# Mutating a minibinder against DegU

The target is the transcriptional regulatory protein DegU from an unclassified Amycolatopsis.

Target sequence: MPVRVVVLAADPFVLAGVSAELSEKPGIRLVEHGAEVAVVLPDGPGDLLAGIDPGTRVVLVSDDPRWGADGMVLLPRRKLTTASLLRAISDAEHGLVTPRAPRSRTPDGLSRREIAVLRLLAEGRATAEIAAELAYAERTVKNIVSGVLARLDLRNRTHAVAYAVRAGLI

Starting binder sequence: MKKISVKELLERLKEPPKGFSKEEKELYKEIMELVKKHKKLPIKVMGKILFNLFIGEPPSKKDLEELIKYLKELKKQ

In silico complex, binder last:
Amino acid sequence: MPVRVVVLAADPFVLAGVSAELSEKPGIRLVEHGAEVAVVLPDGPGDLLAGIDPGTRVVLVSDDPRWGADGMVLLPRRKLTTASLLRAISDAEHGLVTPRAPRSRTPDGLSRREIAVLRLLAEGRATAEIAAELAYAERTVKNIVSGVLARLDLRNRTHAVAYAVRAGLI
Amino acid sequence: MKKISVKELLERLKEPPKGFSKEEKELYKEIMELVKKHKKLPIKVMGKILFNLFIGEPPSKKDLEELIKYLKELKKQ
């Protein structure tokens, strides 16, 4: 079954080029609405993301280190090739999002997806259940937990949950 | 079918990509002459070349030849 993909770019020449390349790929169907994956190629700050349907997975193509958001596959513009683009689309389809330092503007530095994972851990959910609930791969959930533990110098998942509760994040 | 202004397209394409062989440069020049004969072109036709320019890689000789063939057929109508 082809993946339904929308391409969003502010530059019409970029839109044309990326759309043409993807239109030749048998595993991809370009659509204007109802996309499972959005490939976003911004020219500036984040306006394109506002038009994406809830639940659509995002591949963000950008070299700007200030960009990136929870739940996205980040593809650096400088590493963009046909192969890397197809891999990023497949990653997004399967919920393998790019782990990033939180872009949270709160002092604790936990992102929304990190908080969502910790909330489900606090409910006693297994990694597979968390992955299914959030539409991530299990590896992504494991990477999120490991990143939180390492960044906050916490010993285990119970510590991470306790930290989040004490901080008022869950 | 979406179309793009040839004037804007020519501004983007005015210099051939680095890395072309002599033969590829001649094909690129032929493409530019064929493009100039239109006011608008279907955007999908130019897309492979635009993608290669966007990622900084030269289009293949095969892609250039296929584009020339298409542009000549389009003119017949």
């Amino acid at each position: 079954m082809p993946v339904r993909v929308v391409v969003l770019a502010a530059d019409p020449f970029v839109l044309a080029g990326v759309s043409a390349e993807l239109s030749e790929k048998p595993g991809i169907r370009l659509v204007e609405h109802g996309a499972e994956v959005a490939v976003v190629l911004p020219d500036g700050p984040g306006d394109l993301l506002a038009g994406i349907d809830p639940g659509t997975r995002v591949v963000l193509v950008s070299d700007d280190p200030r960009w990136g958001a929870d739940g996205m596959v980040l593809l650096p513009r400088r590493k963009l090739t046909t192969a890397s683009l197809l891999r990023a689309i497949s990653d997004a389809e399967h919920g393998l999002v790019t782990p990033r330092a939180p872009r949270s503007r709160t002092p604790d530095g936990l992102s929304r997806r990190e908080i969502a994972v910790l909330r489900l851990l606090a409910e006693g959910r297994a990694t597979a259940e968390i992955a299914a609930e959030l539409a991530y791969a299990e590896r992504t959930v494991k990477n999120i937990v490991s990143g939180v533990l390492a960044r906050l110098d916490l010993r285990n998942r119970t510590h991470a949950v306790a930290y989040a509760v004490r901080a008022g994040l869950i | 079918m979406k179309k793009i202004s040839v004037k804007e397209l020519l501004e983007r394409l005015k210099e051939p990509p680095k890395g072309f062989s002599k033969e590829e440069k001649e094909l690129y020049k032929e493409i530019m002459e064929l493009v100039k004969k239109h006011k608008k072109l279907p955007i999908k036709v130019m897309g492979k070349i635009l993608f290669n320019l966007f990622i900084g890689e030269p289009p293949s000789k095969k892609d250039l030849e296929e584009l020339i063939k298409y542009l000549k057929e389009l003119k017949k109508q």

Nothing here is measured: every structure and every effect on binding is a model's prediction.

## 1. Ile4 to Val, Gly47 to His, Lys48 to Arg

The first design changes binder Ile4 to Val, Gly47 to His and Lys48 to Arg, and the predicted verdict is strongly destabilizing for binding. In the starting design, our baseline, Ile4 rests on target Phe13, Lys48 forms a salt bridge with target Glu24, and Gly47 grazes target Ala16, Gly17 and Ala20. Histidine may not fit where the helices come so close, but the mutant cannot be placed reliably.

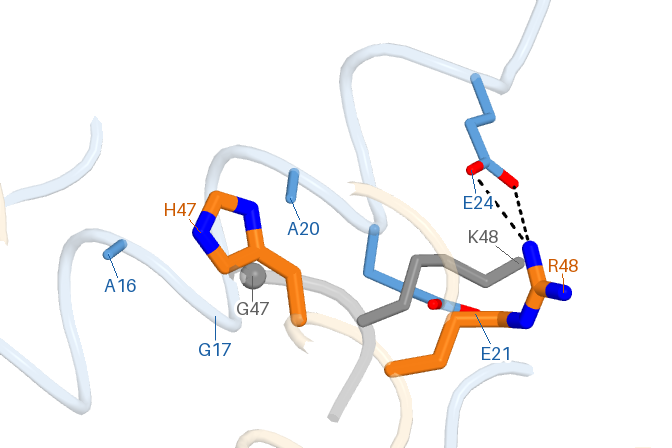
Binder Lys48 to Arg and Gly47 to His (old side chains gray, new orange), with target Ala16, Gly17, Ala20 and Glu24 in blue. Throughout, dashed lines are the polar contacts of just the one model drawn; the text follows the consensus of the predictions, so the two can differ.

## 2. Arg12 to Leu, Ile55 to Gln

Carrying Arg12 to Leu and Ile55 to Gln, the binder is predicted to be far weaker than the baseline. Arg12 pairs with target Asp11 and leans on target Phe13, while Ile55 meets target Leu80. No dependable pose emerges, though losing a charge pair and making a hydrophobic contact polar could each hurt.

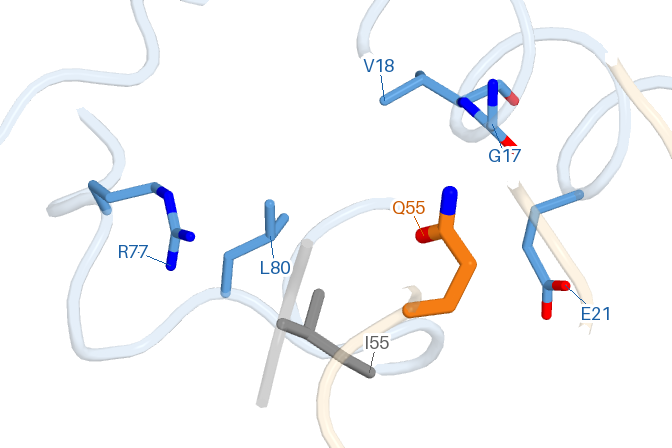
Binder Ile55 to Gln, overlaid on the earlier pose, with target Val18, Arg77 and Leu80.

## 3. Glu8 to Trp

The Glu8 to Trp mutant is expected to bind less avidly than the baseline. Glu8 lies against target Phe13, so an aromatic replacement might seem attractive. Tryptophan may simply be too bulky here, although the modelled complex is too uncertain to confirm this.

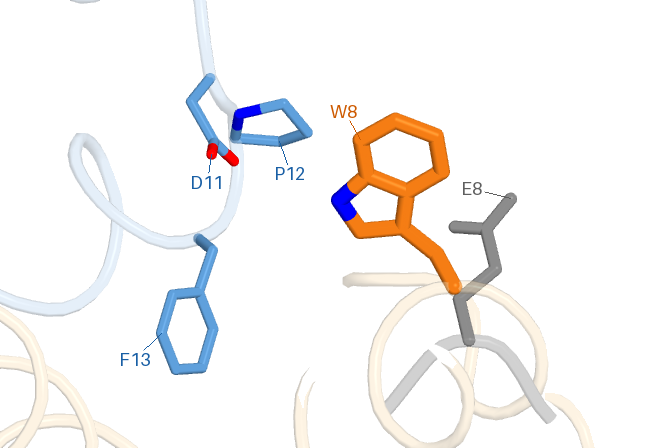
Binder Glu8 to Trp, with target Asp11, Pro12 and Phe13.

## 4. Leu9 to Phe, Gly47 to Ala

With Leu9 to Phe and Gly47 to Ala in the binder, the predicted complex is looser than the baseline's. Both mutations add volume, one against target Phe13 and the other beside target Ala16, Gly17 and Ala20. Crowding at either site is plausible, but there is no trustworthy structure to inspect.

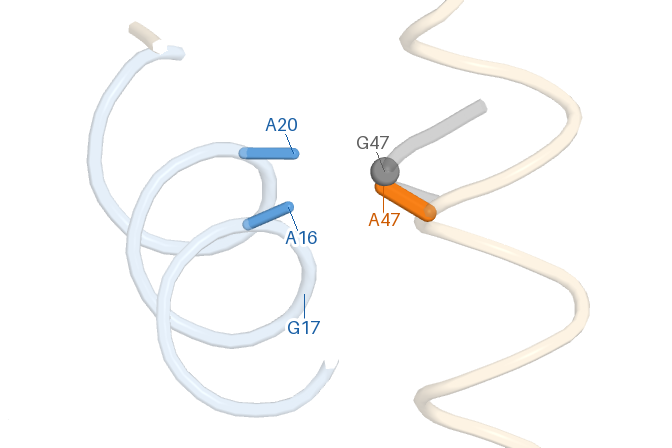
Binder Gly47 to Ala, with target Ala16, Gly17 and Ala20.

## 5. Arg12 to Glu, Phe51 to Leu

Mutating binder Arg12 to Glu and Phe51 to Leu severely compromises predicted affinity. Glutamate would bring a like charge toward target Asp11, and leucine removes the ring covering target Gly17, Val18 and Glu21. Either could explain the loss, and the binder's position is left unresolved.

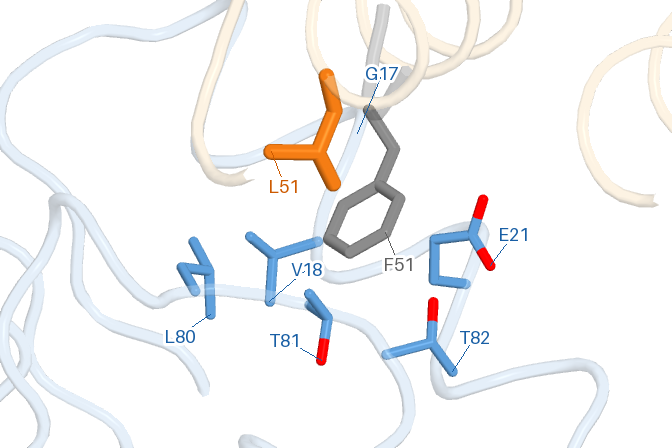
Binder Phe51 to Leu, with target Gly17, Val18 and Glu21.

## 6. Lys3 to Ile, Glu8 to Asp, Asn52 to Ala, Phe54 to Tyr

This design changes binder Lys3 to Ile, Glu8 to Asp, Asn52 to Ala and Phe54 to Tyr. The computed verdict is stabilizing for binding, and it becomes the baseline.

Tyr54 keeps phenylalanine's contacts with target Val14, Val18, Leu41, Arg77 and Leu80, including a backbone hydrogen bond to Arg77. Binder positions 3 and 52 make no lasting contact, while Asp8 and Ile4 now only graze target Phe13. These contacts do not explain the gain, and no single mutation can claim it.

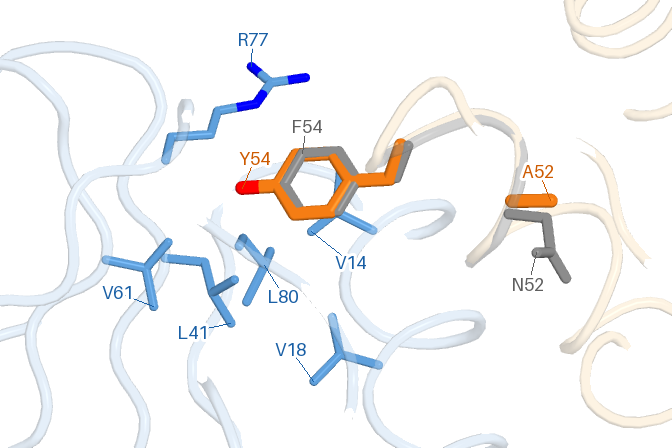
Binder Phe54 to Tyr and Asn52 to Ala, with target Val14, Val18, Leu41, Arg77 and Leu80.

## 7. Ile4 to Val, Lys29 to Glu, Lys44 to Glu

Carrying Ile4 to Val, Lys29 to Glu and Lys44 to Glu, the binder is predicted to be stronger than the baseline, and all three are kept. Val4 skims target Phe13 as isoleucine does, and the other positions have no steady target partner, leaving the cause unclear. Valine's acceptance here suggests that design 1 suffers from its other mutations.

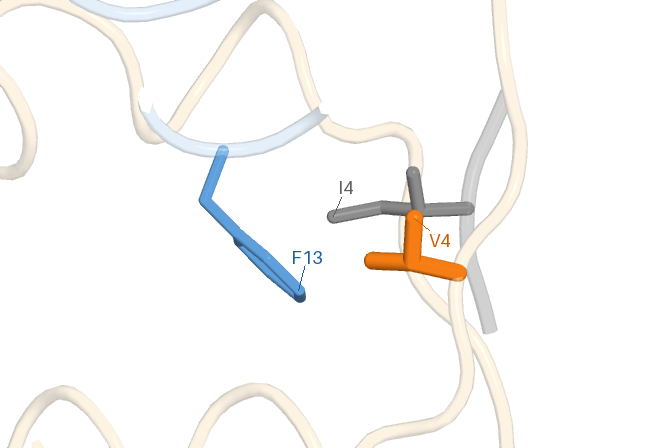
Binder Ile4 to Val, with target Phe13.

## 8. Ile3 to Glu, Ile55 to Val

The mutant with Ile3 to Glu and Ile55 to Val is expected to bind far less avidly than the baseline. Position 3 stays out of contact, but the binder shifts. Residue 55 trades target Leu80 for Val14 and a backbone hydrogen bond to Arg77, and binder Glu57 reaches target Leu80 and Thr81. Meanwhile, Leu9 leaves target Phe13 and Tyr54 leaves target Val14 and Val18. The new contacts apparently cannot repay the lost hydrophobic packing.

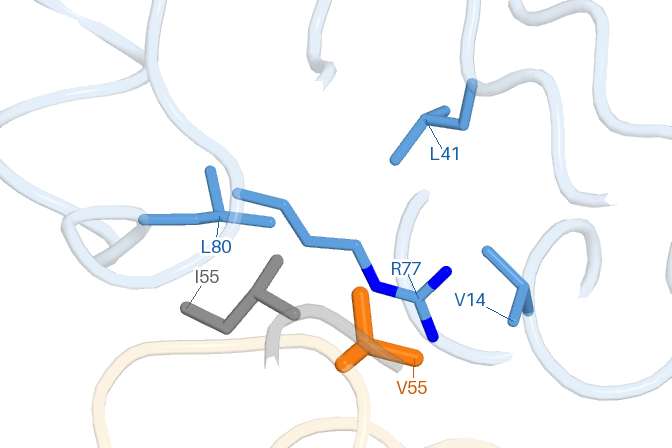
Binder Ile55 to Val, the old binder overlaid on the new pose, with target Val14, Arg77 and Leu80.

## 9. Leu50 to Met, Tyr54 to Arg

With Leu50 to Met and Tyr54 to Arg in the binder, the modelled complex is far looser than the baseline's. Met50 preserves the contact with target Phe13, but Arg54 holds none of tyrosine's partners. The binder moves, bringing Met46 onto target Phe13 and Ile55 onto target Val14. A charged side chain probably suits tyrosine's largely hydrophobic site poorly.

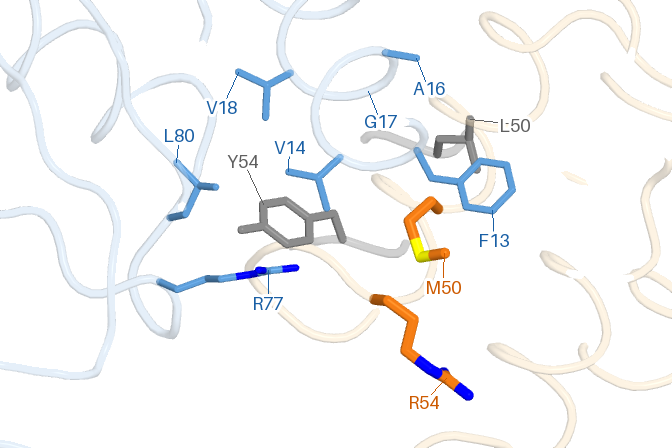
Binder Tyr54 to Arg and Leu50 to Met, with target Phe13, Val14, Val18, Arg77 and Leu80.

## 10. Glu15 to Asn, Ser60 to Lys

Mutating binder Glu15 to Asn and Ser60 to Lys boosts predicted affinity, and both changes join the baseline. These loop positions make no persistent target contact before or after, so the interface offers no direct explanation.

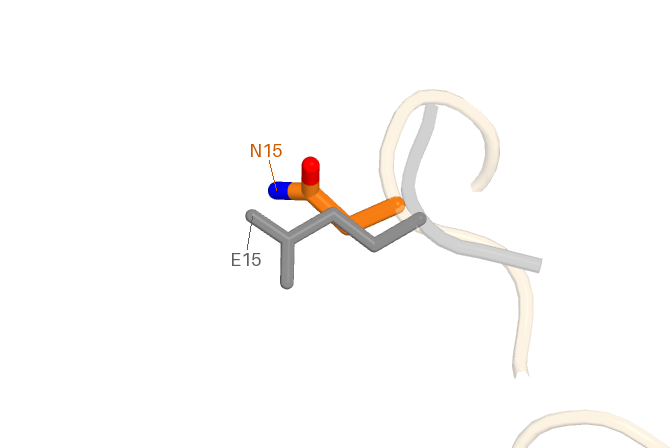
Binder Glu15 to Asn, with no target residue near enough to draw.

## 11. Lys2 to Phe, Ile55 to Asn, Glu57 to Leu

Here the binder mutations are Lys2 to Phe, Ile55 to Asn and Glu57 to Leu, and the predicted verdict is strongly destabilizing for binding. In the baseline, Lys2 touches target Pro12, Ile55 rests against target Leu80 and Glu57 brushes target Thr81. The mutant's placement is uncertain. As in design 2, a polar residue at 55 is a suspect, though never tested alone.

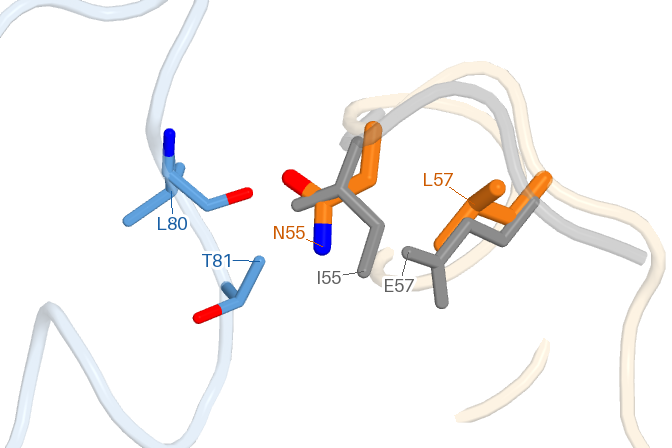
Binder Ile55 to Asn and Glu57 to Leu, with target Leu80 and Thr81.

## 12. Val4 to Trp, Phe51 to Asn, Ile55 to Val

Carrying Val4 to Trp, Phe51 to Asn and Ile55 to Val, the binder is computed to be far weaker than the baseline. No convincing pose is found. Tryptophan may crowd target Phe13, asparagine is unlikely to match Phe51's coverage of target Gly17, Val18, Glu21 and Thr82, and valine offers target Leu80 less surface.

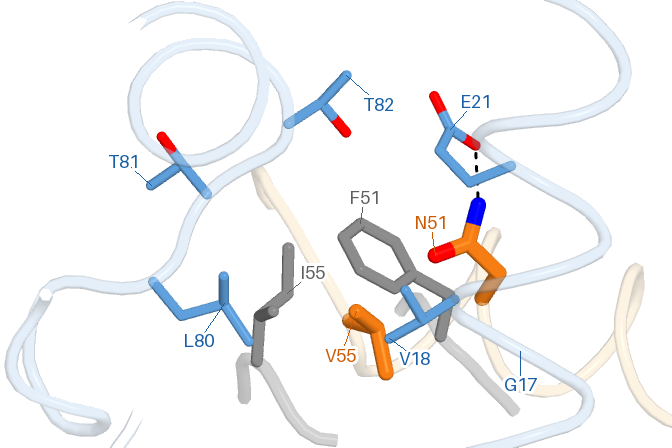
Binder Phe51 to Asn and Ile55 to Val, with target Gly17, Val18, Glu21 and Leu80.

## 13. Val45 to Pro

The Val45 to Pro mutant is expected to bind more avidly than the baseline, and replaces it. Neither residue steadily touches the target. Position 45 lies near the start of the binder's third helix, where proline is often tolerated. It may help preorganize this interface helix, an inference the contacts cannot confirm.

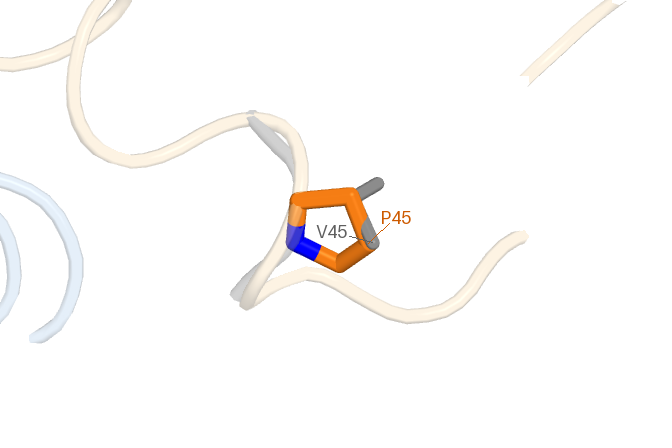
Binder Val45 to Pro, with no target residue close enough to show.

## 14. Arg12 to His, Leu50 to Tyr, Tyr54 to Asp

With Arg12 to His, Leu50 to Tyr and Tyr54 to Asp in the binder, the predicted complex is far looser than the baseline's. His12 and Tyr50 still touch target Phe13, but binder Asp8 lets go of it, and the salt bridge to target Asp11 disappears. Asp54 gains a salt bridge to target Arg77 while surrendering all of tyrosine's packing, probably a poor exchange.

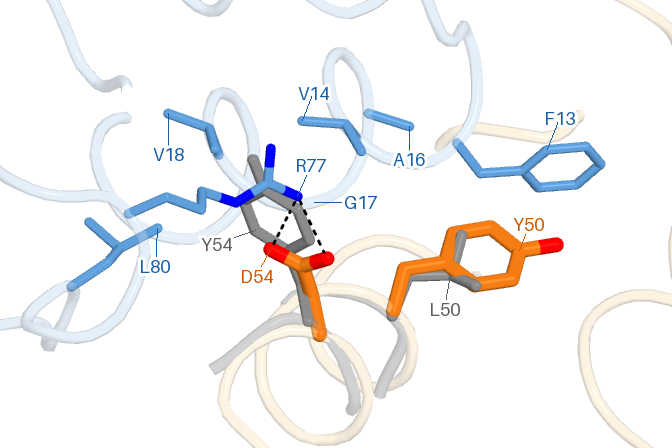
Binder Tyr54 to Asp and Leu50 to Tyr, with target Phe13, Val14, Val18, Arg77 and Leu80.

## 15. Ile43 to Phe, Lys48 to Met

Mutating binder Ile43 to Phe and Lys48 to Met sharply compromises predicted affinity. Phe43 retains target Phe13 and Ala16 and adds Pro12, which binder Lys2 releases. Binder Phe51 also loses target Thr82. Met48 still lies along target Ala20, Glu21 and Glu24 but lacks lysine's salt bridges to the glutamates, suggesting that charge matters here as well as shape.

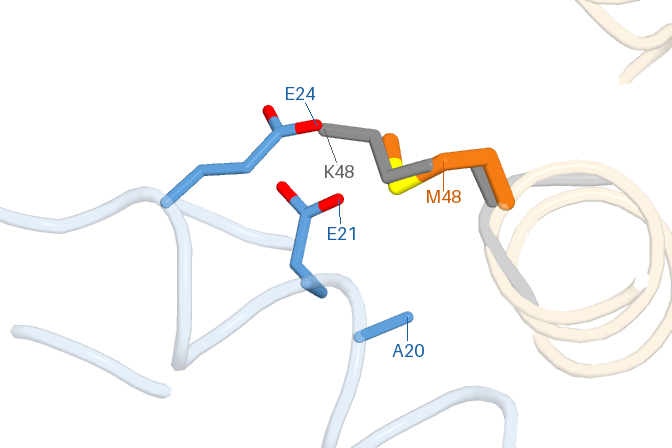
Binder Lys48 to Met, with target Ala20, Glu21 and Glu24.

## 16. Ile43 to Leu, Tyr54 to Phe

This design changes binder Ile43 to Leu and Tyr54 to Phe. The computed verdict is roughly neutral for binding, and the baseline stays. Leu43 adds a contact with target Pro12, while Phe54 keeps the packing and the backbone hydrogen bond to target Arg77, losing only a further hydrogen bond to that residue. Unless the mutations offset each other, the ring matters more than its hydroxyl.

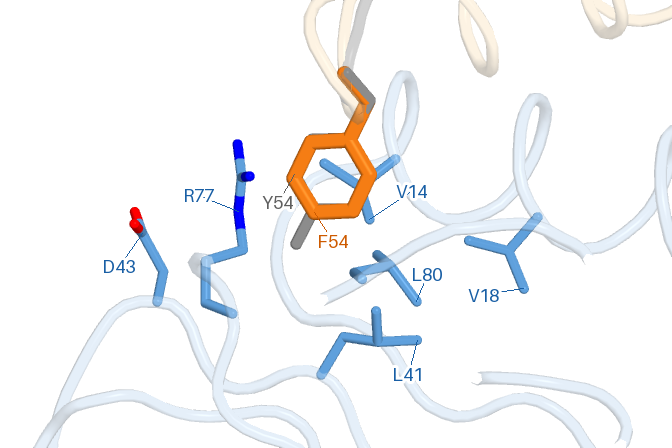
Binder Tyr54 to Phe, with target Val14, Val18, Leu41, Arg77 and Leu80.

## 17. Lys48 to His, Phe51 to Gly

Carrying Lys48 to His and Phe51 to Gly, the binder is predicted to be weaker than the baseline. His48 offers a hydrogen bond to target Glu24 in place of the salt bridges, and Gly51 scarcely reaches target Gly17, Val18 and Glu21. Binder Ile55 picks up target Glu21, apparently without making up the difference.

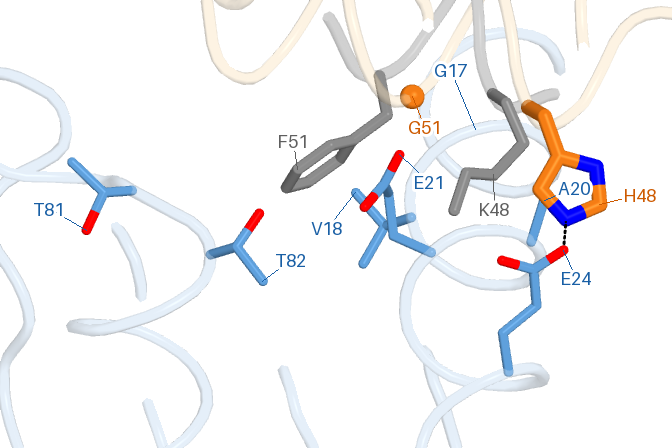
Binder Lys48 to His and Phe51 to Gly, with target Gly17, Val18, Glu21 and Glu24.

## What DegU wants from a binder

The best overall is design 13, predicted to bind far better than the start. It accumulates the mutations of designs 6, 7, 10 and 13.

Final binder sequence: MKIVSVKDLLERLKNPPKGFSKEEKELYEEIMELVKKHKKLPIEPMGKILFALYIGEPPKKKDLEELIKYLKELKKQ

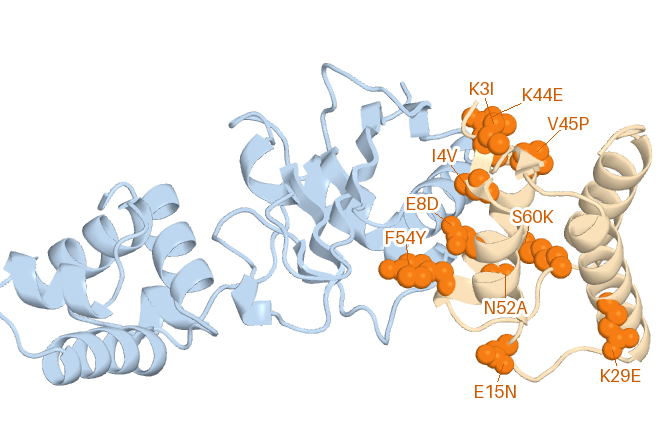
The final complex, with the target pale blue, the binder pale orange and side chains differing from the start as orange spheres.

The predictions favor a hydrophobic face on the binder's third helix: Tyr or Phe at 54 against target Val14, Val18, Leu41, Arg77 and Leu80, Phe51 over target Gly17 and Val18, and Ile55 against target Leu80. Binder Val4, Asp8, Leu9, Arg12, Ile43 and Leu50 surround target Phe13. Positive charges complete the interface, with Arg12 meeting target Asp11 and Lys48 meeting target Glu21 and Glu24.

The predictions discourage tryptophan at binder position 8. Less certainly, because these mutations come in groups, they discourage charge at 54, smaller or polar residues at 51 and 55, enlarging Gly47, and removing the positive charge at 12 or 48. They favor preserving this core chemistry while exploring positions outside the interface, where most of the retained mutations lie.